# Nanobody design against a YCII-related domain-containing protein from Actinomycetes

Target sequence: MRFIAVLRTAEAHGFPPPELAEGIAALGAEAARSGVLVDTAGLLPVATATRVGVTAGELTVTEGPFDDPAPLGAYAVYDVTTRDEVIDWTKRFMDLHRRTWPTWEGESEIRQIFGPES

Starting nanobody (VHH): DVQLVESGGGSVQAGGSLRLSCAASGKLSPGYIMGWFRQAPGKEREGVAAGANIGGITYYADSVKGRFTVSLDNAENTVYLQMNSLKPEDTALYYCAALLFERDSPSHYYLKYYWGQGTQVTVSS

Predicted complex (target, then binder):
Amino acid sequence: MRFIAVLRTAEAHGFPPPELAEGIAALGAEAARSGVLVDTAGLLPVATATRVGVTAGELTVTEGPFDDPAPLGAYAVYDVTTRDEVIDWTKRFMDLHRRTWPTWEGESEIRQIFGPES
Amino acid sequence: DVQLVESGGGSVQAGGSLRLSCAASGKLSPGYIMGWFRQAPGKEREGVAAGANIGGITYYADSVKGRFTVSLDNAENTVYLQMNSLKPEDTALYYCAALLFERDSPSHYYLKYYWGQGTQVTVSS
């Protein structure tokens, strides 16, 4: 089964503390060694984003910055045998934030991906 | 690896100013962050100020807001810290830091800190 976890957080929090950056890198390396991590990355600031849309039959292209209070900041794709596994990986990720960055707030949303392994 | 070289530390009287600079050698990944941490004797290292090279985002610790200004020269991969209205409690070893995207496998991108050696700032009353 494949899942995407998407992290949304306010950019006003600033930048991850050193201990958080180290913990995230170690957790990602562990998930990769276990064979469950398909892909993960952090995203550049939402001000650098481009949106390509369709509105009333018209293609539109708009450039950041956007008025988004909790933009998408990172993602991870997991290939796991149970939903509880991805929840546990995501809890460990969010617990690193809670322990190392007490003023930080954010949310990770876990969505199952369509496919032959779902 | 990336090498960071700081300069501009020294001694100054309270109310004075200093300007720190730090140049990164080597090729930086797109979307890097550079900034400054400090460590006073007997204290934990704390973040002071940082800026992203894209998006114009800056961060300041509450204790330095309005007195310190961080700026980046993206063409030279150099970060500056302008320190005004210095106080004795600003006395510390100041470290340049860079936060870069790294990759250790095709599926894993992550952020990693790189550190300079530090430059001493001493503010006398």
């Amino acid at each position: 089964m494949r899942f995407i976890a998407v992290l949304r957080t306010a950019e006003a929090h600033g930048f991850p503390p050193p201990e958080l950056a180290e913990g995230i890198a170690a957790l990602g390396a562990e998930a990769a060694r276990s064979g469950v991590l398909v892909d993960t990355a952090g995203l550049l600031p939402v001000a650098t984003a481009t949106r390509v849309g369709v509105t009333a039959g018209e293609l539109t292209v708009t450039e950041g910055p956007f008025d988004d209070p909790a933009p998408l900041g990172a993602y991870a794709v997991y290939d796991v045998t149970t939903r509880d596994e991805v929840i546990d990986w995501t809890k460990r990720f969010m617990d690193l934030h809670r322990r190392t960055w007490p003023t930080w707030e954010g949310e990770s949303e876990i969505r199952q991906i369509f496919g032959p392994e779902s | 690896d990336v090498q960071l070289v700081e300069s501009g530390g020294g001694s100054v009287q309270a109310g004075g100013s200093l300007r720190l600079s730090c140049a990164a050698s080597g090729k930086l990944s797109p979307g890097y962050i550079m900034g400054w941490f400090r460590q006073a004797p007997g204290k934990e290292r704390e973040g002071v100020a940082a800026g992203a090279n894209i998006g114009g985002i800056t961060y300041y610790a509450d204790s330095v807001k309005g007195r310190f200004t961080v700026s980046l020269d993206n063409a030279e991969n150099t970060v500056y810290l302008q320190m005004n209205s210095l106080k004795p409690e600003d006395t510390a070893l100041y470290y340049c830091a860079a936060l870069l995207f790294e990759r250790d496998s095709p599926s894993h991108y992550y952020l990693k800190y790189y550190w300079g050696q530090g430059t001493q700032v001493t503010v006398s009353s």

Residues are numbered sequentially along each chain, not by an antibody scheme. All structures and binding effects here were predicted by computation, and none is an experimental finding.

The site on the target was largely nonpolar. It comprised a loop carrying F15, P16 and P17, a helix face running from P18 through the small residues A21, A25 and G28, and a strand from V38 to G42 that led on to L44, P45 and T48.

In the starting binder, I33 of CDR1 and A50, A52, I57 and Y59 of CDR2 surrounded target F15, while framework residues F37 and W115 met target P18. In CDR3, S107 made a backbone-to-backbone hydrogen bond with target T40, and H108 and Y110 lay against the helix. Binder Y113 hydrogen-bonded to the backbone of target P16 and rested on P17, P18 and A21.

Each step was made on the template, meaning the best design so far, and compared with it. All changes were to the binder.

## 1. I54R+Y109W

This step made I54R+Y109W. Predicted outcome: essentially no change in affinity. I54 had rested on target T48, whereas the longer, charged arginine only grazed L44, P45 and T48. W109 kept the tyrosine's contact with target A41 and added a main-chain hydrogen bond to T40. The effects may have cancelled, or both may have been small. Neither change was kept.

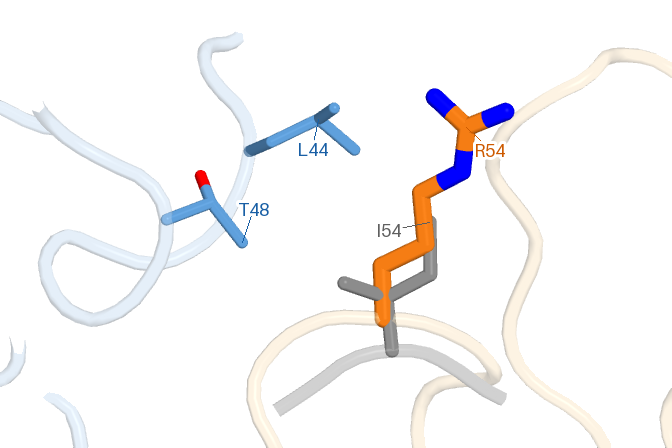
I54R near target L44 and T48, with the old side chain in gray, the new one in orange and target residues in blue. The close-ups each come from a single predicted structure, whose polar contacts are dashed; only those that persist from model to model count as bonds in the text.

## 2. I33K+S107A

The predicted verdict on I33K+S107A was unchanged binding. K33 gave up contact with target F15 and merely brushed G14. Binder I57 also left target F15 and P45, though binder I54 picked up P45. A107 touched target V38 and kept the bond to T40, which used backbone atoms and so needed no serine hydroxyl. The template stood.

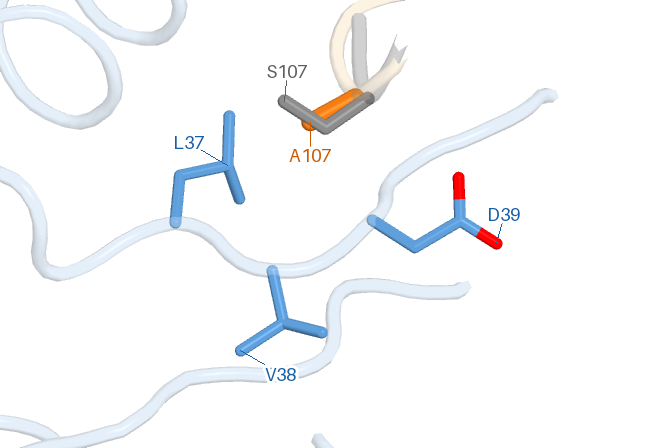
S107A beside target L37, V38 and D39.

## 3. A52L+Y109A

The binder was changed by A52L+Y109A, and predicted binding was enhanced. A52 had touched target F15, while the larger leucine lay against P45. Binder I57 lost its F15 contact. Trimming Y109 to alanine left only glancing contact with target T40 and A41. Leucine on a proline ring is a plausible hydrophobic gain, but neither change was tested alone. Both entered the template.

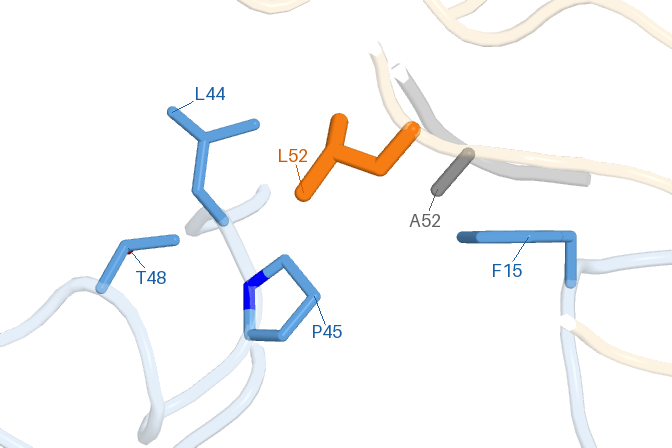
A52L among target F15, L44, P45 and T48.

## 4. F101Q+E102L+H108L

This step made F101Q+E102L+H108L. Predicted outcome: about the same affinity. Q101 stayed against target G42, and added a hydrogen bond to its backbone. Position 102 made no lasting target contact either way. L108 kept target G28 and A29 but lost the histidine's contacts with A25 and L37. Binder R103 gained a salt bridge to target D39, while binder S107 lost a bond to the L37 backbone. Gains and losses may have balanced, and the template stood.

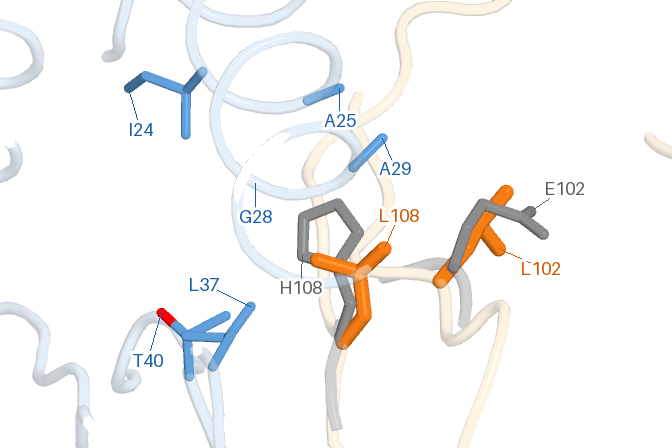
H108L and E102L, with target I24, A25, G28, A29, L37 and T40.

## 5. I33L+Y59I+Y113E

The predicted verdict on I33L+Y59I+Y113E was greatly reduced binding. The binder could not be placed reliably, so its new contacts were unknown. In the template, I33 and Y59 had flanked target F15, and Y113 had bonded to target P16 while covering P18 and A21. A charged glutamate probably suited that nonpolar patch poorly, though any of the changes could have contributed. All were dropped.

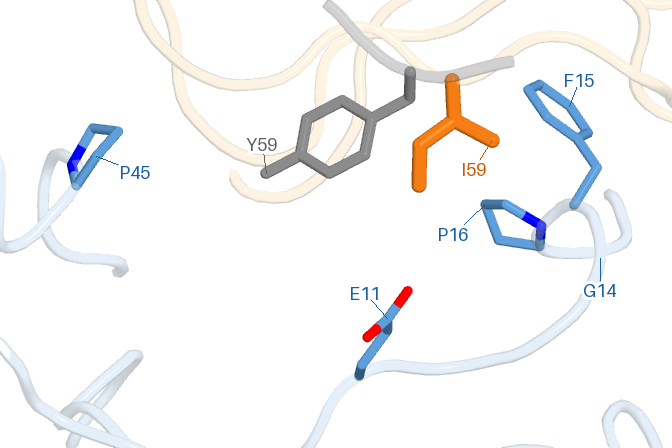
Y59I with target E11, G14, F15, P16 and P45.

## 6. Y59L+D104L

The binder was changed by Y59L+D104L, and predicted binding was severely impaired. L59 still touched target G14 and F15, and L104 lost only the aspartate's faint contact with target A29. Binder S107 let go of target L37 and V38, while binder H108 traded target A25 for a bond to the L37 backbone. These modest shifts did not clearly explain so large a loss. The pair was discarded.

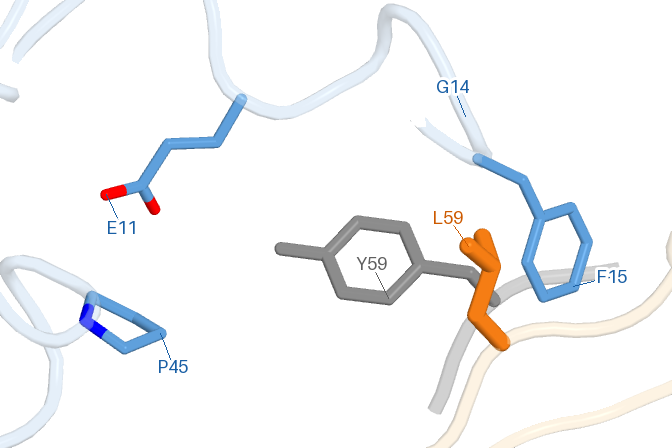
Y59L with target E11, G14, F15 and P45.

## 7. G31A+I54V+F101Q

This step made G31A+I54V+F101Q. Predicted outcome: a gain of affinity. With its added methyl group, A31 settled against target L44, which glycine had hardly reached. V54 remained at the fringe near target T48, and Q101 only skimmed target A41 and G42, where phenylalanine had sat on G42. Covering L44 may have helped, but its share could not be separated. All three changes were carried forward.

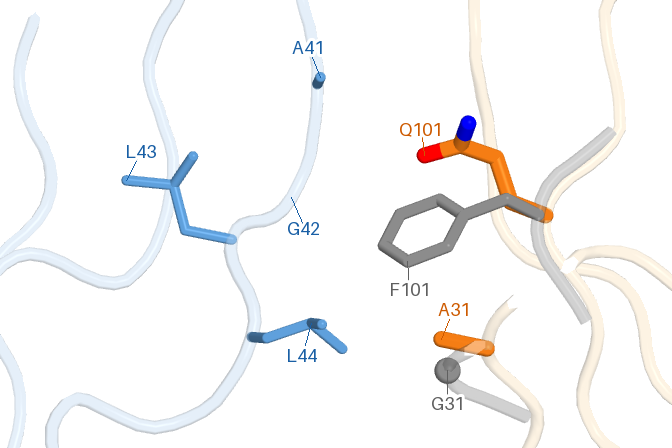
F101Q and G31A along target A41, G42, L43 and L44.

## 8. A31Y+H108I

The predicted verdict on A31Y+H108I was unchanged binding. Y31 met target L44 as alanine had, and its ring found no further partner. I108 kept target L37 but moved from helix residues A25, G28 and A29 to strand residues D39 and T40. Binder S107 shifted from target L37 and V38 to D39. This looked like an even exchange of surfaces, and the template was retained.

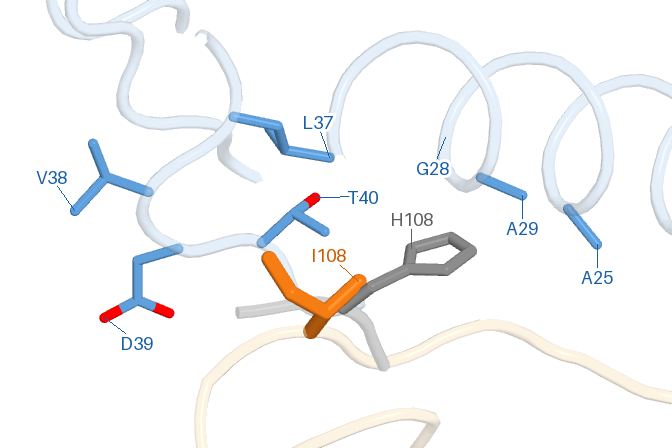
H108I with target A25, G28, A29 and L37 through T40.

## 9. I57Y+H108N+Y113L

The binder was changed by I57Y+H108N+Y113L, and a large impairment of predicted binding followed. The binder adopted a different pose. Y57 left target P45 and bonded to the backbones of T9, E11 and P69, while N108 moved to target A32. L113, lacking a hydroxyl, lay on target A21 and E22 with no bond to P16. The new hydrogen bonds apparently did not make up for the old arrangement. Nothing was kept.

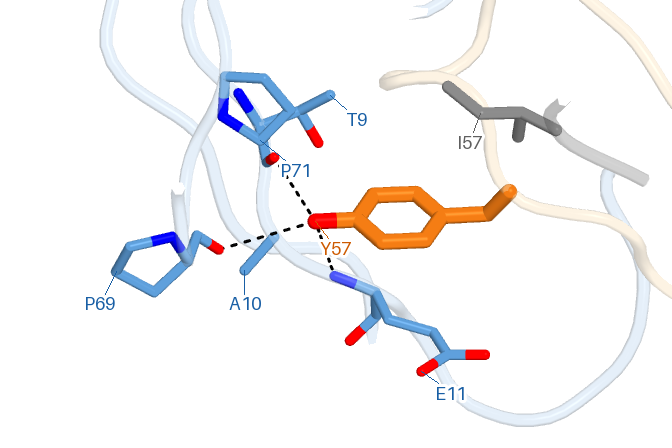
I57Y near target T9, A10, E11, P69 and P71, with the old binder laid onto the new pose.

## 10. Y59N+Y113S

This step made Y59N+Y113S. Predicted outcome: a large loss of affinity. N59 lost the contact with target G14. S113 still bonded to the backbone of target P16 but no longer covered P18 and A21. The pose shifted, separating binder F37, A50 and I57 from target P18, F15 and P45, respectively. One or both rings probably helped seat the binder, which a hydrogen bond alone did not do. The template stood.

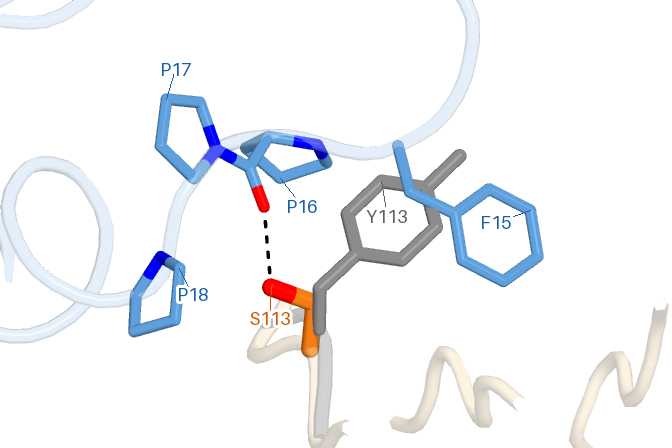
Y113S near target F15 through P18, with the old binder laid onto the new pose.

## 11. A50P+I57T+L111D

The predicted verdict on A50P+I57T+L111D was sharply reduced binding. No dependable pose emerged. Previously A50 had touched target F15, I57 had touched target P45, and L111 had lain near target P16 and A21. Proline may have distorted the binder's strand, or the more polar threonine and aspartate may have suited their nonpolar neighbours badly. The changes were dropped.

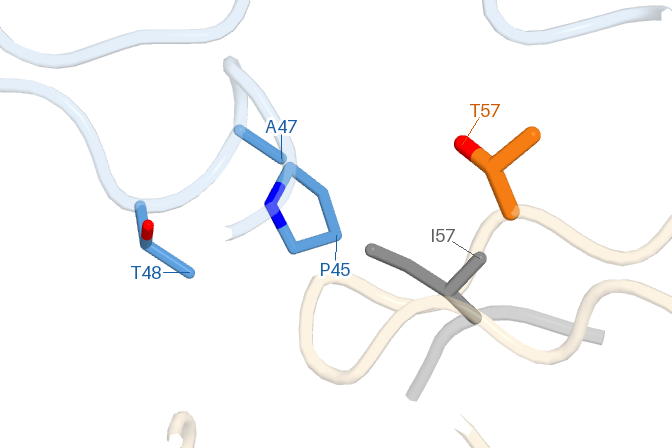
I57T with target P45, A47 and T48.

## 12. A31M+P106V

The binder was changed by A31M+P106V, and predicted binding was impaired. M31 preserved the contact with target L44. V106 lost the proline's light touch on target D39, and binder F37 came away from target P18. Removing proline may have loosened CDR3, though the contacts did not establish a cause. Neither change was kept.

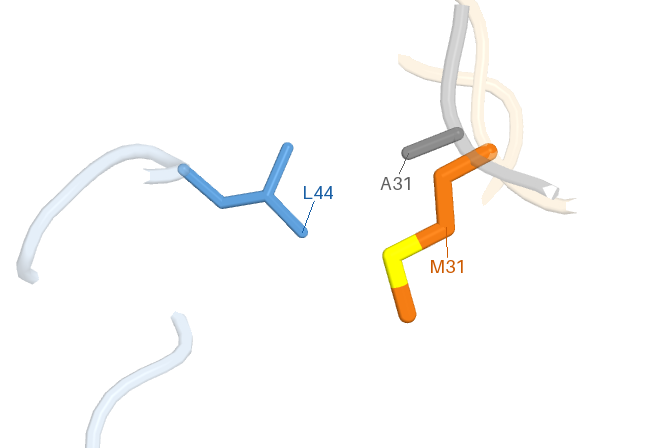
A31M beside target L44.

## 13. A50D+L52I+L111N

This step made A50D+L52I+L111N. Predicted outcome: a large loss of affinity. D50 stayed on target F15 and bonded to its backbone, but placed a charge beside the ring, probably at a cost in desolvation. I52 only grazed target P45, where leucine had covered L44 and P45, and N111 remained marginal. The pose shifted, and binder S107 lost its hold on target L37, V38 and T40. The template was retained.

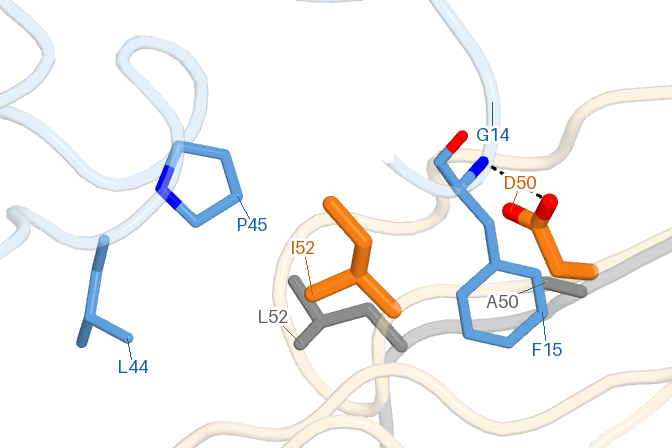
A50D and L52I with target G14, F15, L44 and P45.

## 14. H108L+Y110F

The predicted verdict on H108L+Y110F was improved binding. L108 left the helix to lie along target L37, D39 and T40. F110 spread over target I24, A25, G28 and T40, where tyrosine had reached only A25. Binder Q101 also closed onto target A41 and G42. Losing the hydroxyl may have let the ring sit deeper between helix and strand. The similar move of I108 in step 8 brought no predicted gain, which fitted this reading without isolating F110. Both changes entered the template.

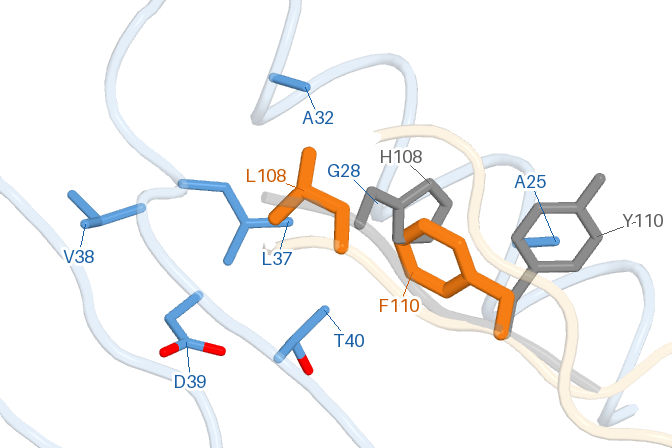
H108L and Y110F with target A25, G28, A32 and L37 through T40.

## 15. S107I+Y113W

The binder was changed by S107I+Y113W, and predicted binding was severely impaired. The complex was too uncertain to assign contacts. S107 had bonded to the backbones of target V38 and T40, and Y113 had bonded to target P16 while lying over P17, P18 and A21. Both replacements were bulkier, and either may have crowded a close fit. They were discarded.

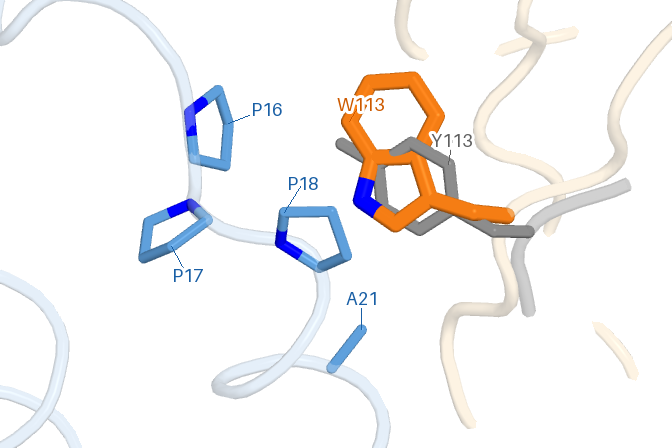
Y113W with target P16, P17, P18 and A21.

## 16. L52F+F110P

This step made L52F+F110P. Predicted outcome: a large loss of affinity. F52 kept target L44 and P45 and added F15. P110 held only target A25, giving up I24, G28 and T40, and binder Q101 detached from target A41 and G42. Proline probably left the space between helix and strand unfilled and may have bent CDR3, although harm from F52 was not excluded. The template stood.

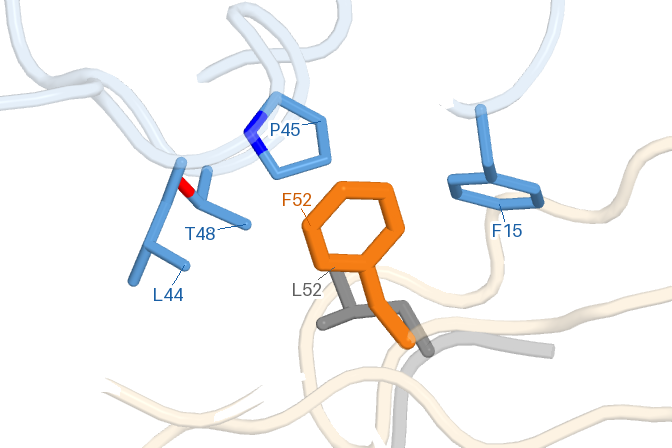
L52F among target F15, L44, P45 and T48.

## 17. S107G+F110Y

The predicted verdict on S107G+F110Y was greatly reduced binding. G107 kept the main-chain bond to target T40 but lost V38 and D39. Y110 again reached only target A25, and binder L108 slipped off target T40. This agreed with a hydroxyl being unwelcome at position 110, but glycine's flexibility could also have cost binding. Neither change was kept.

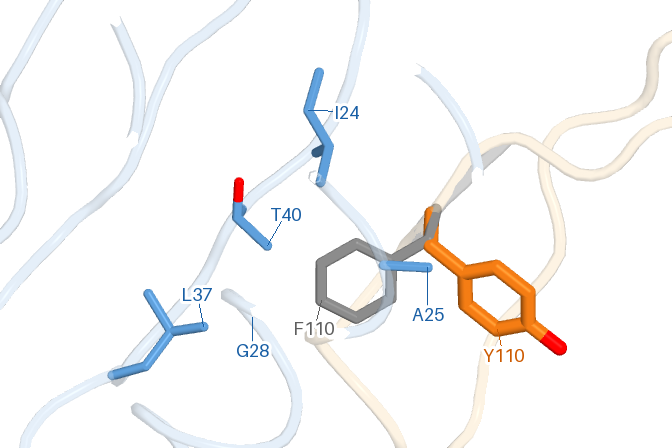
F110Y with target I24, A25, G28, L37 and T40.

## 18. I57L+L108F

The binder was changed by I57L+L108F, and predicted binding was impaired. L57 added target E11 and F15 to its P45 contact. F108 swung from target D39 and T40 back to A25, G28 and A29, where histidine had lain, and binder Q101 lost target A41 and G42. The weaker grip on the strand may have outweighed the added contacts. The pair was dropped.

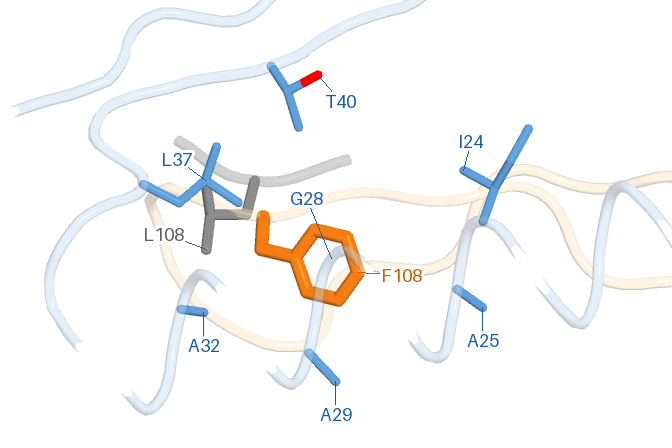
L108F with target I24, A25, G28, A29, A32, L37 and T40.

## The final design and what the target wants

The best design was the template from step 14, carrying G31A+A52L+I54V+F101Q+H108L+Y109A+Y110F. It was predicted to bind far better than the starting nanobody, with a confidently modelled interface.

Final sequence: DVQLVESGGGSVQAGGSLRLSCAASGKLSPAYIMGWFRQAPGKEREGVAAGLNVGGITYYADSVKGRFTVSLDNAENTVYLQMNSLKPEDTALYYCAALLQERDSPSLAFLKYYWGQGTQVTVSS

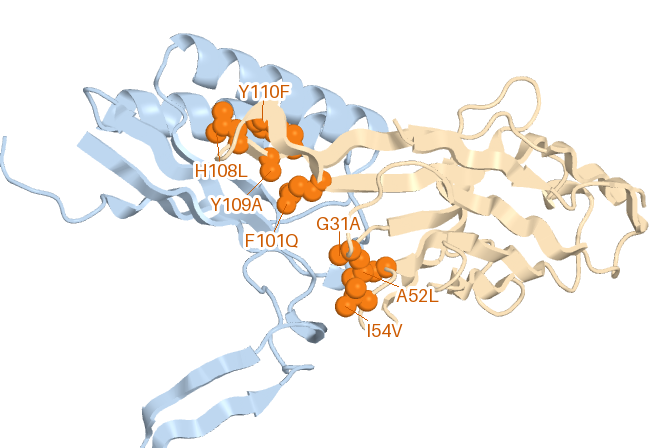
The whole final complex, with the target in pale blue, the binder in pale orange and side chains that differ from the start as orange spheres.

The predictions favored nonpolar packing, with hydrogen bonds directed at the target's backbone. Along the target strand, binder S107 bonded to V38 and T40, binder A109 to T40, and binder Q101 to G42. Beside these, the favored combination was leucine at 108 on the strand and phenylalanine at 110 bridging to the helix. Target L44 and P45 were best covered by binder A31, L52 and I57, and larger residues at 31 showed no benefit.

Around target F15 and P18, the predictions favored keeping a small A50 and the aromatic Y59 and Y113, alongside the unvaried framework residues F37 and W115. Every design that replaced A50, Y59 or Y113 had far weaker predicted binding, although each also carried other changes.

With the same caveat, the predictions argued against charged or polar residues at binder positions 50 and 111, proline at 50 or 110, glycine or isoleucine at 107, and phenylalanine at 108. Extra contacts did not rescue designs that loosened CDR3 from the target strand or displaced the binder from its pose.